# Reshaping a minibinder against an Hpt domain-containing protein

The starting design was a 93-residue minibinder that laid its second and third helices against a largely helical target, an Hpt domain-containing protein from Paracoccaceae. All the structures and binding effects described here were computed, and none was measured.

Target sequence: MGLDAFQEVVDLFFIEVEEALEALMHGPGLEAQLHFLKGAALNLGFTEFAALCQSGETMAAAGRPREVRLHLIRAAYGTARDHFLAEWEWRLAA

Starting binder sequence: SREEERRRKIAHLEKLLEEAKEEAERILKEEVKKYRPSPETVELVFYLLDELFRMGKEEMEEIIDKVTFSDIEDMVRQFYRPVLKVLIRKIKQ

Computed backbone of the complex, before any changes:
Amino acid sequence: MGLDAFQEVVDLFFIEVEEALEALMHGPGLEAQLHFLKGAALNLGFTEFAALCQSGETMAAAGRPREVRLHLIRAAYGTARDHFLAEWEWRLAA
Amino acid sequence: SREEERRRKIAHLEKLLEEAKEEAERILKEEVKKYRPSPETVELVFYLLDELFRMGKEEMEEIIDKVTFSDIEDMVRQFYRPVLKVLIRKIKQ
């Protein structure tokens, strides 16, 4: 019962993160987008993805948004998501 | 020391989660007054609030050594929103 509700929370995080990643682009809103992604990444435990979001946020804040490597940030999410889903399957099988 | 800093981070997390949970309780009580769900739904929603915050705390503690005090504040704030969304959705059913 509580595990099902927690899964709903996690699903909402995935939806929100994926929508934000689709909207991610070089421009004036990049710093705020990366700040949001960092917090969501930490909530999911995606610490490597979060570190890339933090690095990009810092770079955007320093006036260098075009230097943020968006493809690496998106790839890091995909890697973290794959690992999470594999671990989740093992947890349910136990 | 690292262990002392870890303990301070956990105390910070616990304080912020309790504050966020109290605020969520206030909002959920207003939603209950508005939508007037069954007593069984009310009981379930507040039971789940406790469970979700407990589980969230456990997950955040797993990475506590890898985050700053500011990160903890952001994590709690961003955790609170989807928890409320899930629970308000159950009230409206």

On the binder's second helix, Leu48, Leu52 and Met55 covered the target's N-terminal stretch, including Ala5 and Phe6, while Ile63 lay against target Leu42 and Thr47. The third helix ran from target Lys38 and Leu42, past Phe36, Phe13 and Val9, to Glu8, with salt bridges near both ends. Each variant was made from the working design, the best one so far, and compared with it.

## Glutamine 78 to asparagine

Changing glutamine 78 to asparagine gave a variant predicted to bind more weakly. From the third helix, Gln78 had reached target Phe36 and Gly39 and hydrogen-bonded to the backbone of Ala40. Asparagine, one carbon shorter, only grazed that surface, suggesting that reach mattered. Glutamine stayed.

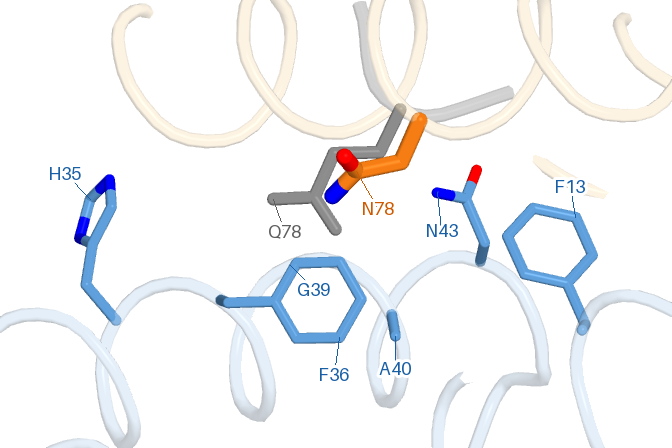
Glutamine 78 (gray, old) to asparagine (orange, new), with target residues in blue, including Phe13, Phe36, Gly39 and Ala40. Dashes in these pictures mark polar contacts in a single prediction; some don't hold up in repeat predictions, and the text doesn't count them.

## Methionine 60 to lysine

With methionine 60 changed to lysine, the design was expected to be a stronger binder. Met60, on the second helix, had only brushed target Asn43. Lysine's amino group hydrogen-bonded to it, plausibly a better match for a polar amide. Lys60 entered the working design.

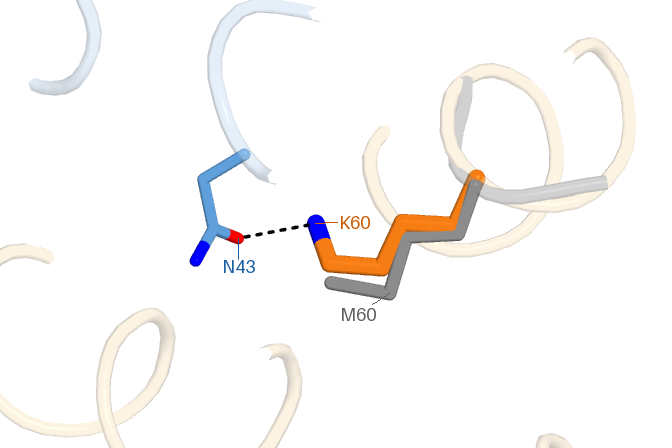
Methionine 60 to lysine, beside target Asn43.

## Lysine 90 to arginine

Taking lysine 90 to arginine made binding more likely, by the model. Both residues formed a salt bridge from the end of the third helix to target Glu8, so the contacts did not explain the gain. Arg90 was carried forward.

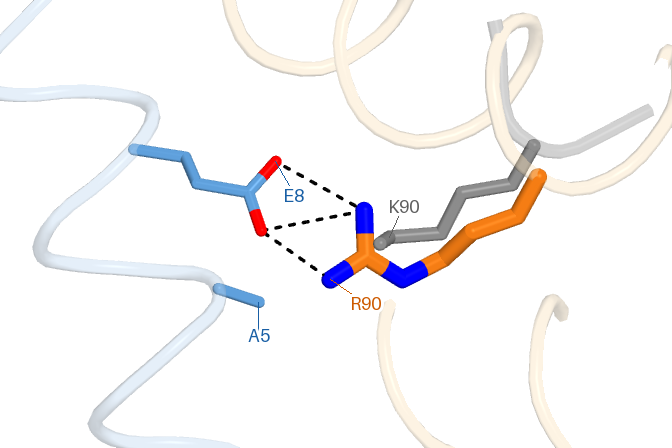
Lysine 90 to arginine, near target Ala5 and Glu8.

## Leucine 52 to tryptophan and aspartate 71 to glutamine

Leucine 52 to tryptophan, together with aspartate 71 to glutamine, left the design far less likely to bind, by the model. Leu52 had nestled against target Ala5, Phe6 and Val9, while Asp71 had paired with target Lys38 and touched Leu42. The variant could not be placed reliably on the target. Tryptophan's bulk or the missing charge could have been responsible, and neither substitution was kept.

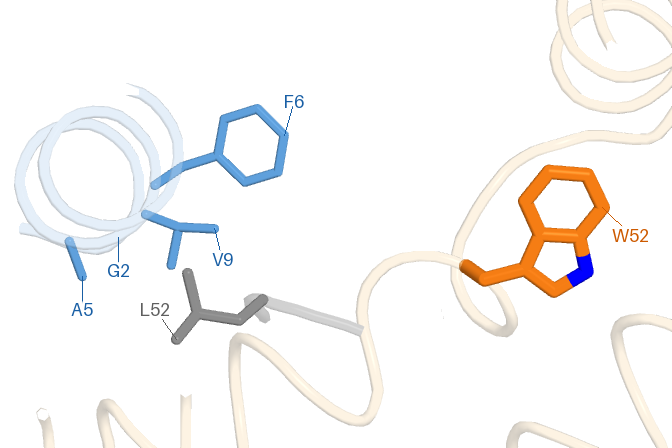
Leucine 52 to tryptophan, with the variant overlaid on the earlier pose near target Ala5, Phe6 and Val9.

## Glutamine 78 to leucine

Glutamine 78 to leucine left predicted binding about the same. Leucine gave up the hydrogen bond to the backbone of target Ala40 but lay against Phe36 and Gly39, and binder Arg89 lost its salt bridge to target Glu8. Nonpolar contact may have compensated, so the hydrogen bond looked replaceable. The working design retained glutamine.

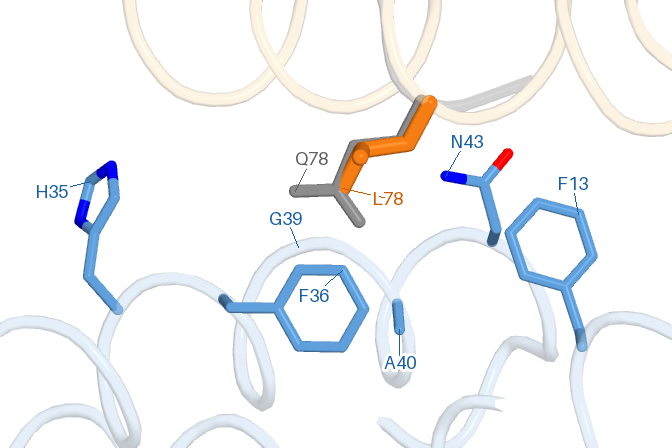
Glutamine 78 to leucine, among target Phe13, Phe36, Gly39 and Ala40.

## Aspartate 74 to glutamate and valine 86 to glutamate

A variant combining aspartate 74 to glutamate with valine 86 to glutamate was predicted to bind much more weakly. Glu74 reached target His35, which aspartate had only skimmed. Glu86 kept valine's contacts with target Glu8 and Val9 but brought a negative charge close to Glu8, and binder Leu44 and Leu48 lost touch with target Met1. Repulsion was a plausible cause, though untested alone. Both were discarded.

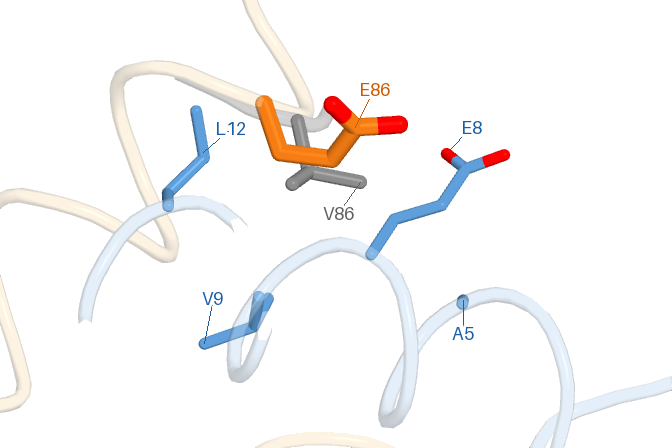
Valine 86 to glutamate, near target Glu8, Val9 and Leu12.

## Glutamate 59 to lysine and proline 82 to leucine

Pairing glutamate 59 to lysine with proline 82 to leucine produced what was expected to be a stronger binder. Lys59 kept glutamate's contact with target Phe6, although its charge now sat near the similarly positive target Arg91. Pro82 had touched target Val9, Leu12 and Phe13, whereas leucine covered Leu12, Phe13 and Glu16.

Nearby, binder Asp74 gained a hydrogen bond to target His35, and binder Gln78 added contact with target Phe13 and a hydrogen bond to the Phe36 backbone. Removing a proline may have let the third helix settle better, but the credit could not be divided. Both substitutions joined the working design.

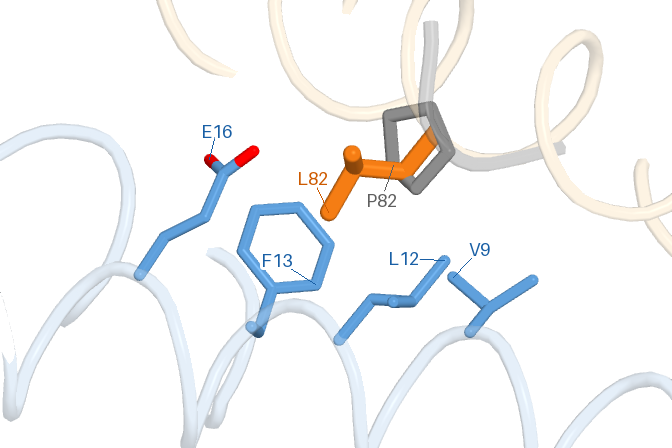
Proline 82 to leucine, facing target Val9, Leu12, Phe13 and Glu16.

## Isoleucine 63 to lysine and glutamine 78 to leucine

Isoleucine 63 to lysine, combined with glutamine 78 to leucine, was predicted to weaken binding greatly. Lys63 traded isoleucine's contacts with target Leu42 and Thr47 for contact with Gly45 and a hydrogen bond to the Asn43 backbone. Leu78 stayed in glutamine's niche without its hydrogen bonds. Leucine's earlier neutrality cast suspicion on the lysine, although the surrounding design had since changed. Neither was retained.

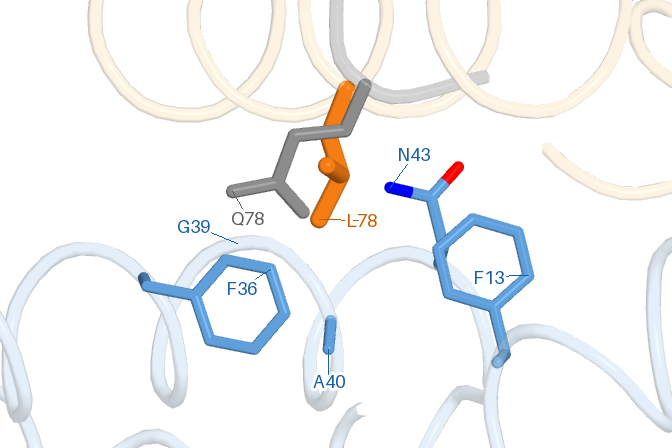
Glutamine 78 to leucine, beside target Phe13, Phe36, Gly39 and Ala40.

## Valine 83 to proline

By the model, valine 83 to proline made binding much less likely. Proline sat closer to target Val9 than valine had, but binder Lys59, Gln78 and Phe79 lost contact with target Phe6, Phe13 and Val9, respectively. Proline cannot donate a backbone hydrogen bond and probably distorted the third helix. Valine remained.

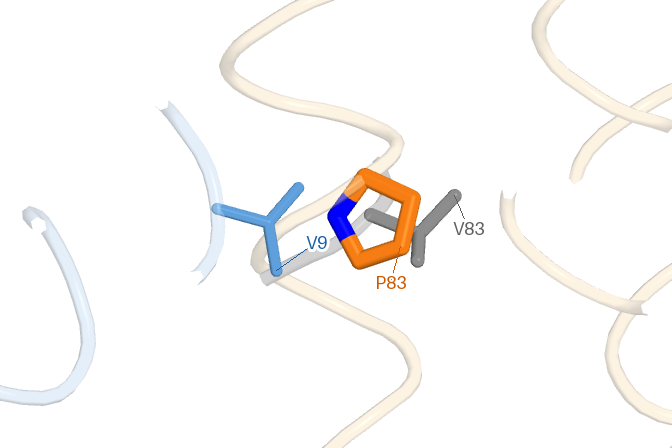
Valine 83 to proline, next to target Val9.

## Methionine 75 to aspartate

The methionine 75 to aspartate variant was expected to be a far weaker binder. Met75, on the third helix, had rested against target Leu42, with its backbone hydrogen-bonded to Asn43. Aspartate touched target Gly39 and Leu42 and formed a salt bridge with Lys38, but the binder sat differently and the bond to Asn43 was gone. A short, charged group apparently suited this spot poorly, and it was dropped.

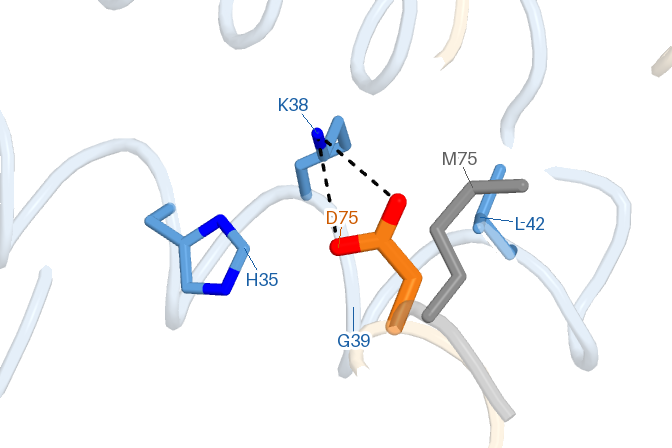
Methionine 75 to aspartate, with the old binder overlaid on the new pose near target Lys38, Gly39 and Leu42.

## Valine 67 to methionine

Predicted binding hardly changed with valine 67 to methionine. Both residues touched target Leu42 from the loop between the second and third helices. Binder Lys60 and Met75 gained contact with target Asn43, to no evident benefit, so valine stayed.

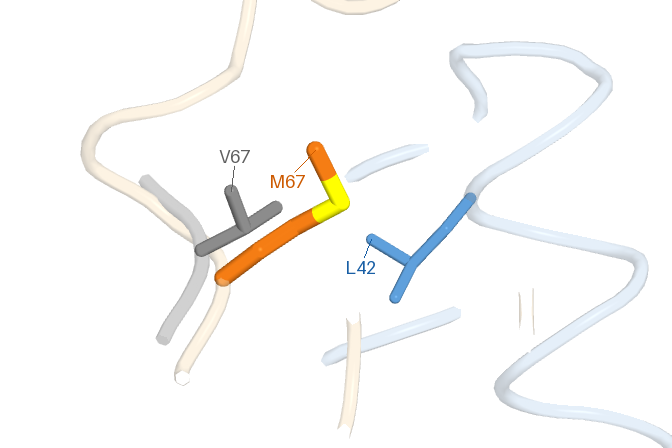
Valine 67 to methionine, beside target Leu42.

## Leucine 82 to glycine

After leucine 82 to glycine, the design was predicted to bind more weakly. Leucine had covered target Leu12, Phe13 and Glu16, while glycine came only marginally near Val9 and Leu12. Lost nonpolar contact and a more flexible helix probably outweighed a salt bridge gained between binder Lys85 and target Glu16. Leucine was retained.

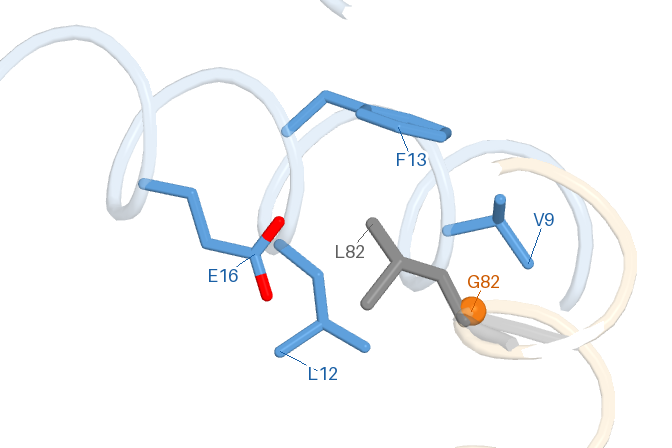
Leucine 82 to glycine, opposite target Val9, Leu12, Phe13 and Glu16.

## Leucine 48 to tyrosine and isoleucine 63 to lysine

Leucine 48 to tyrosine plus isoleucine 63 to lysine yielded a variant far less likely to bind, by the model. Tyr48 preserved leucine's contacts with target Met1 and Ala5. Lys63 again swapped nonpolar contacts for hydrogen bonds, here to the backbone of target Leu42 and Asn43, and binder Val67 came away from Leu42. Its recurrence suggested that lysine fitted poorly, though it was never tried alone. Both were set aside.

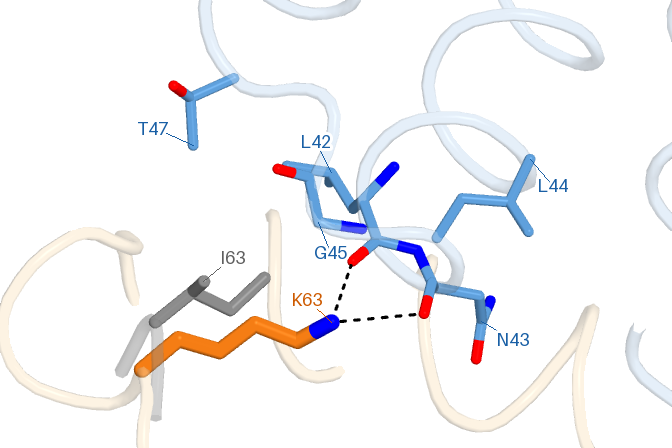
Isoleucine 63 to lysine, near target Leu42, Asn43, Gly45 and Thr47.

## Isoleucine 63 to alanine and methionine 75 to tryptophan

With isoleucine 63 to alanine and methionine 75 to tryptophan, the design was expected to be a much weaker binder. Alanine made no lasting contact where isoleucine had met target Leu42 and Thr47. Trp75 kept methionine's contacts, also leaned on target Asn43, and hydrogen-bonded to the Leu42 backbone. A gap at one position or crowding at the other may have been to blame, and neither substitution was adopted.

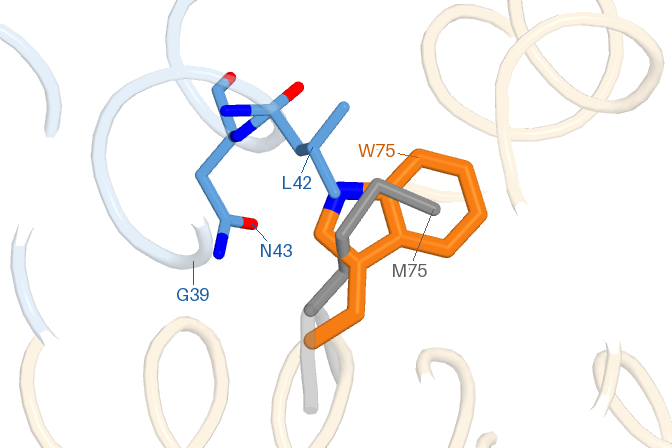
Methionine 75 to tryptophan, beside target Gly39, Leu42 and Asn43.

## Valine 67 to threonine

Valine 67 to threonine left the design about as likely to bind, by the model. Threonine, similar in shape but polar, maintained the contact with target Leu42. This loop position appeared tolerant, and the working design kept valine.

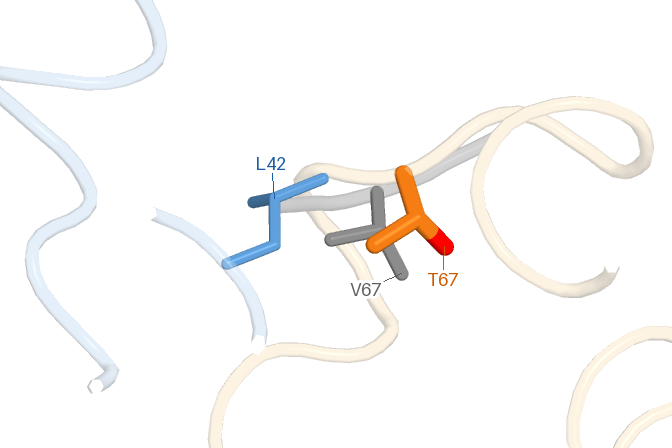
Valine 67 to threonine, next to target Leu42.

## Arginine 81 to lysine

Arginine 81 to lysine made little difference to predicted binding. Arginine had formed a salt bridge from the third helix to target Glu16, whereas lysine found no consistent partner. The bridge seemingly contributed little, but with nothing gained, arginine stayed.

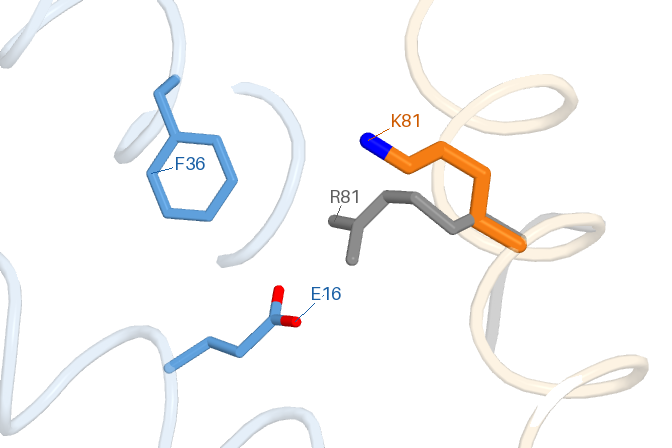
Arginine 81 to lysine, near target Glu16 and Phe36.

## Isoleucine 63 to leucine

The isoleucine 63 to leucine variant was predicted to bind about as tightly as the working design. Leucine shifted from target Leu42 and Thr47 to Gly45, and binder Lys66 lost contact with Thr47. Those particular contacts therefore seemed dispensable, and a medium-sized nonpolar side chain may have mattered more. Isoleucine remained.

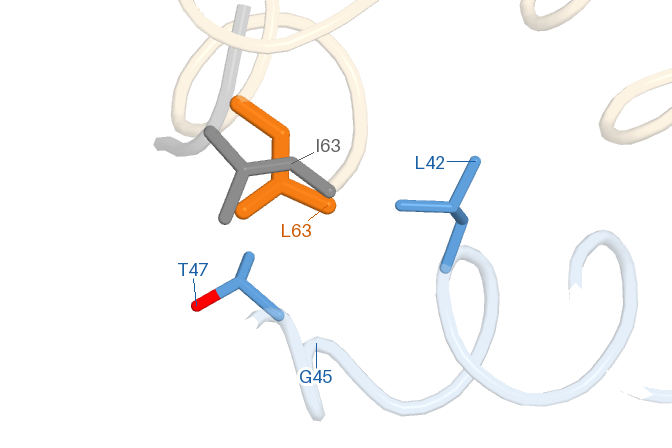
Isoleucine 63 to leucine, among target Leu42, Gly45 and Thr47.

## Arginine 90 to aspartate

Arginine 90 to aspartate left expected binding essentially unchanged. A salt bridge to target Glu8 gave way to neighboring negative charges, so charge pairing could not readily explain arginine's earlier advantage over lysine. Solvent may have screened this helix end. Arginine was kept.

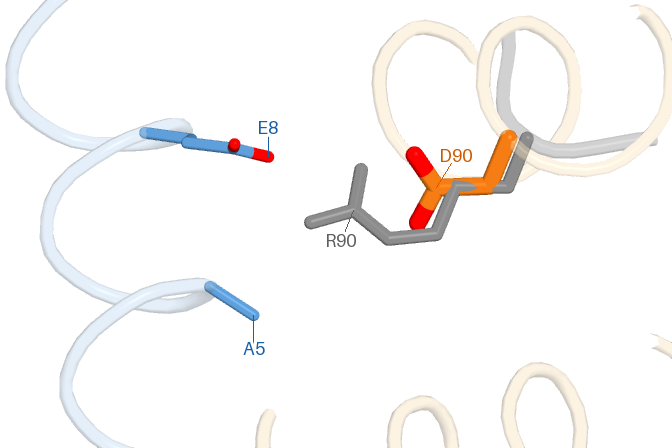
Arginine 90 to aspartate, near target Ala5 and Glu8.

## Phenylalanine 79 to leucine

Changing phenylalanine 79 to leucine was predicted to make the design bind far more weakly. From the third helix, the ring had lain against target Phe6 and Val9, while leucine merely grazed Asn43. Binder Leu52, Met55 and Lys59 also lost contacts with the target's first helix, suggesting that the ring supported a wider hydrophobic cluster. Phenylalanine stayed.

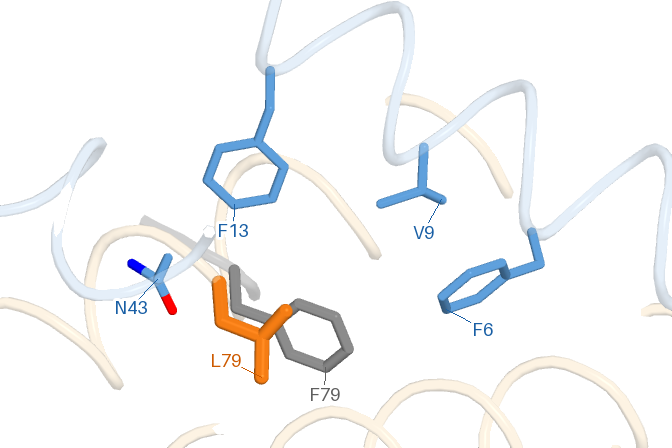
Phenylalanine 79 to leucine, with target Phe6, Val9, Phe13 and Asn43.

## The final design and what the target favored

The best design carried glutamate 59 to lysine, methionine 60 to lysine, proline 82 to leucine and lysine 90 to arginine. It was predicted to bind much more tightly than the starting design, and its interface was modelled with confidence.

Final binder sequence: SREEERRRKIAHLEKLLEEAKEEAERILKEEVKKYRPSPETVELVFYLLDELFRMGKEKKEEIIDKVTFSDIEDMVRQFYRLVLKVLIRRIKQ

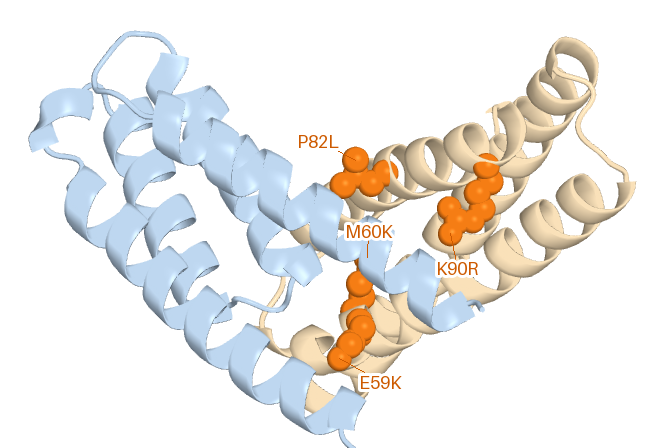
The final complex, with the target in pale blue, the binder in pale orange and side chains that differ from the start as orange spheres.

The predictions favored a hydrophobic center, with the binder's aromatic Phe79 against target Phe6 and Val9, Leu82 over target Leu12 and Phe13, and Met75 beside target Leu42. Binder position 78 suited glutamine or leucine better than asparagine, and binder Lys60 offered a useful polar partner for target Asn43. Evidence from combined substitutions more tentatively supported isoleucine or leucine at binder position 63, and keeping Leu52, Asp71 and Val86. Binder positions 67, 81 and 90 looked more forgiving.

The predictions argued against shrinking binder residues 78, 79 or 82, placing aspartate at 75, or putting proline at 83 within the third helix. Throughout, a close nonpolar fit on an intact helix appeared to count for more than an extra salt bridge.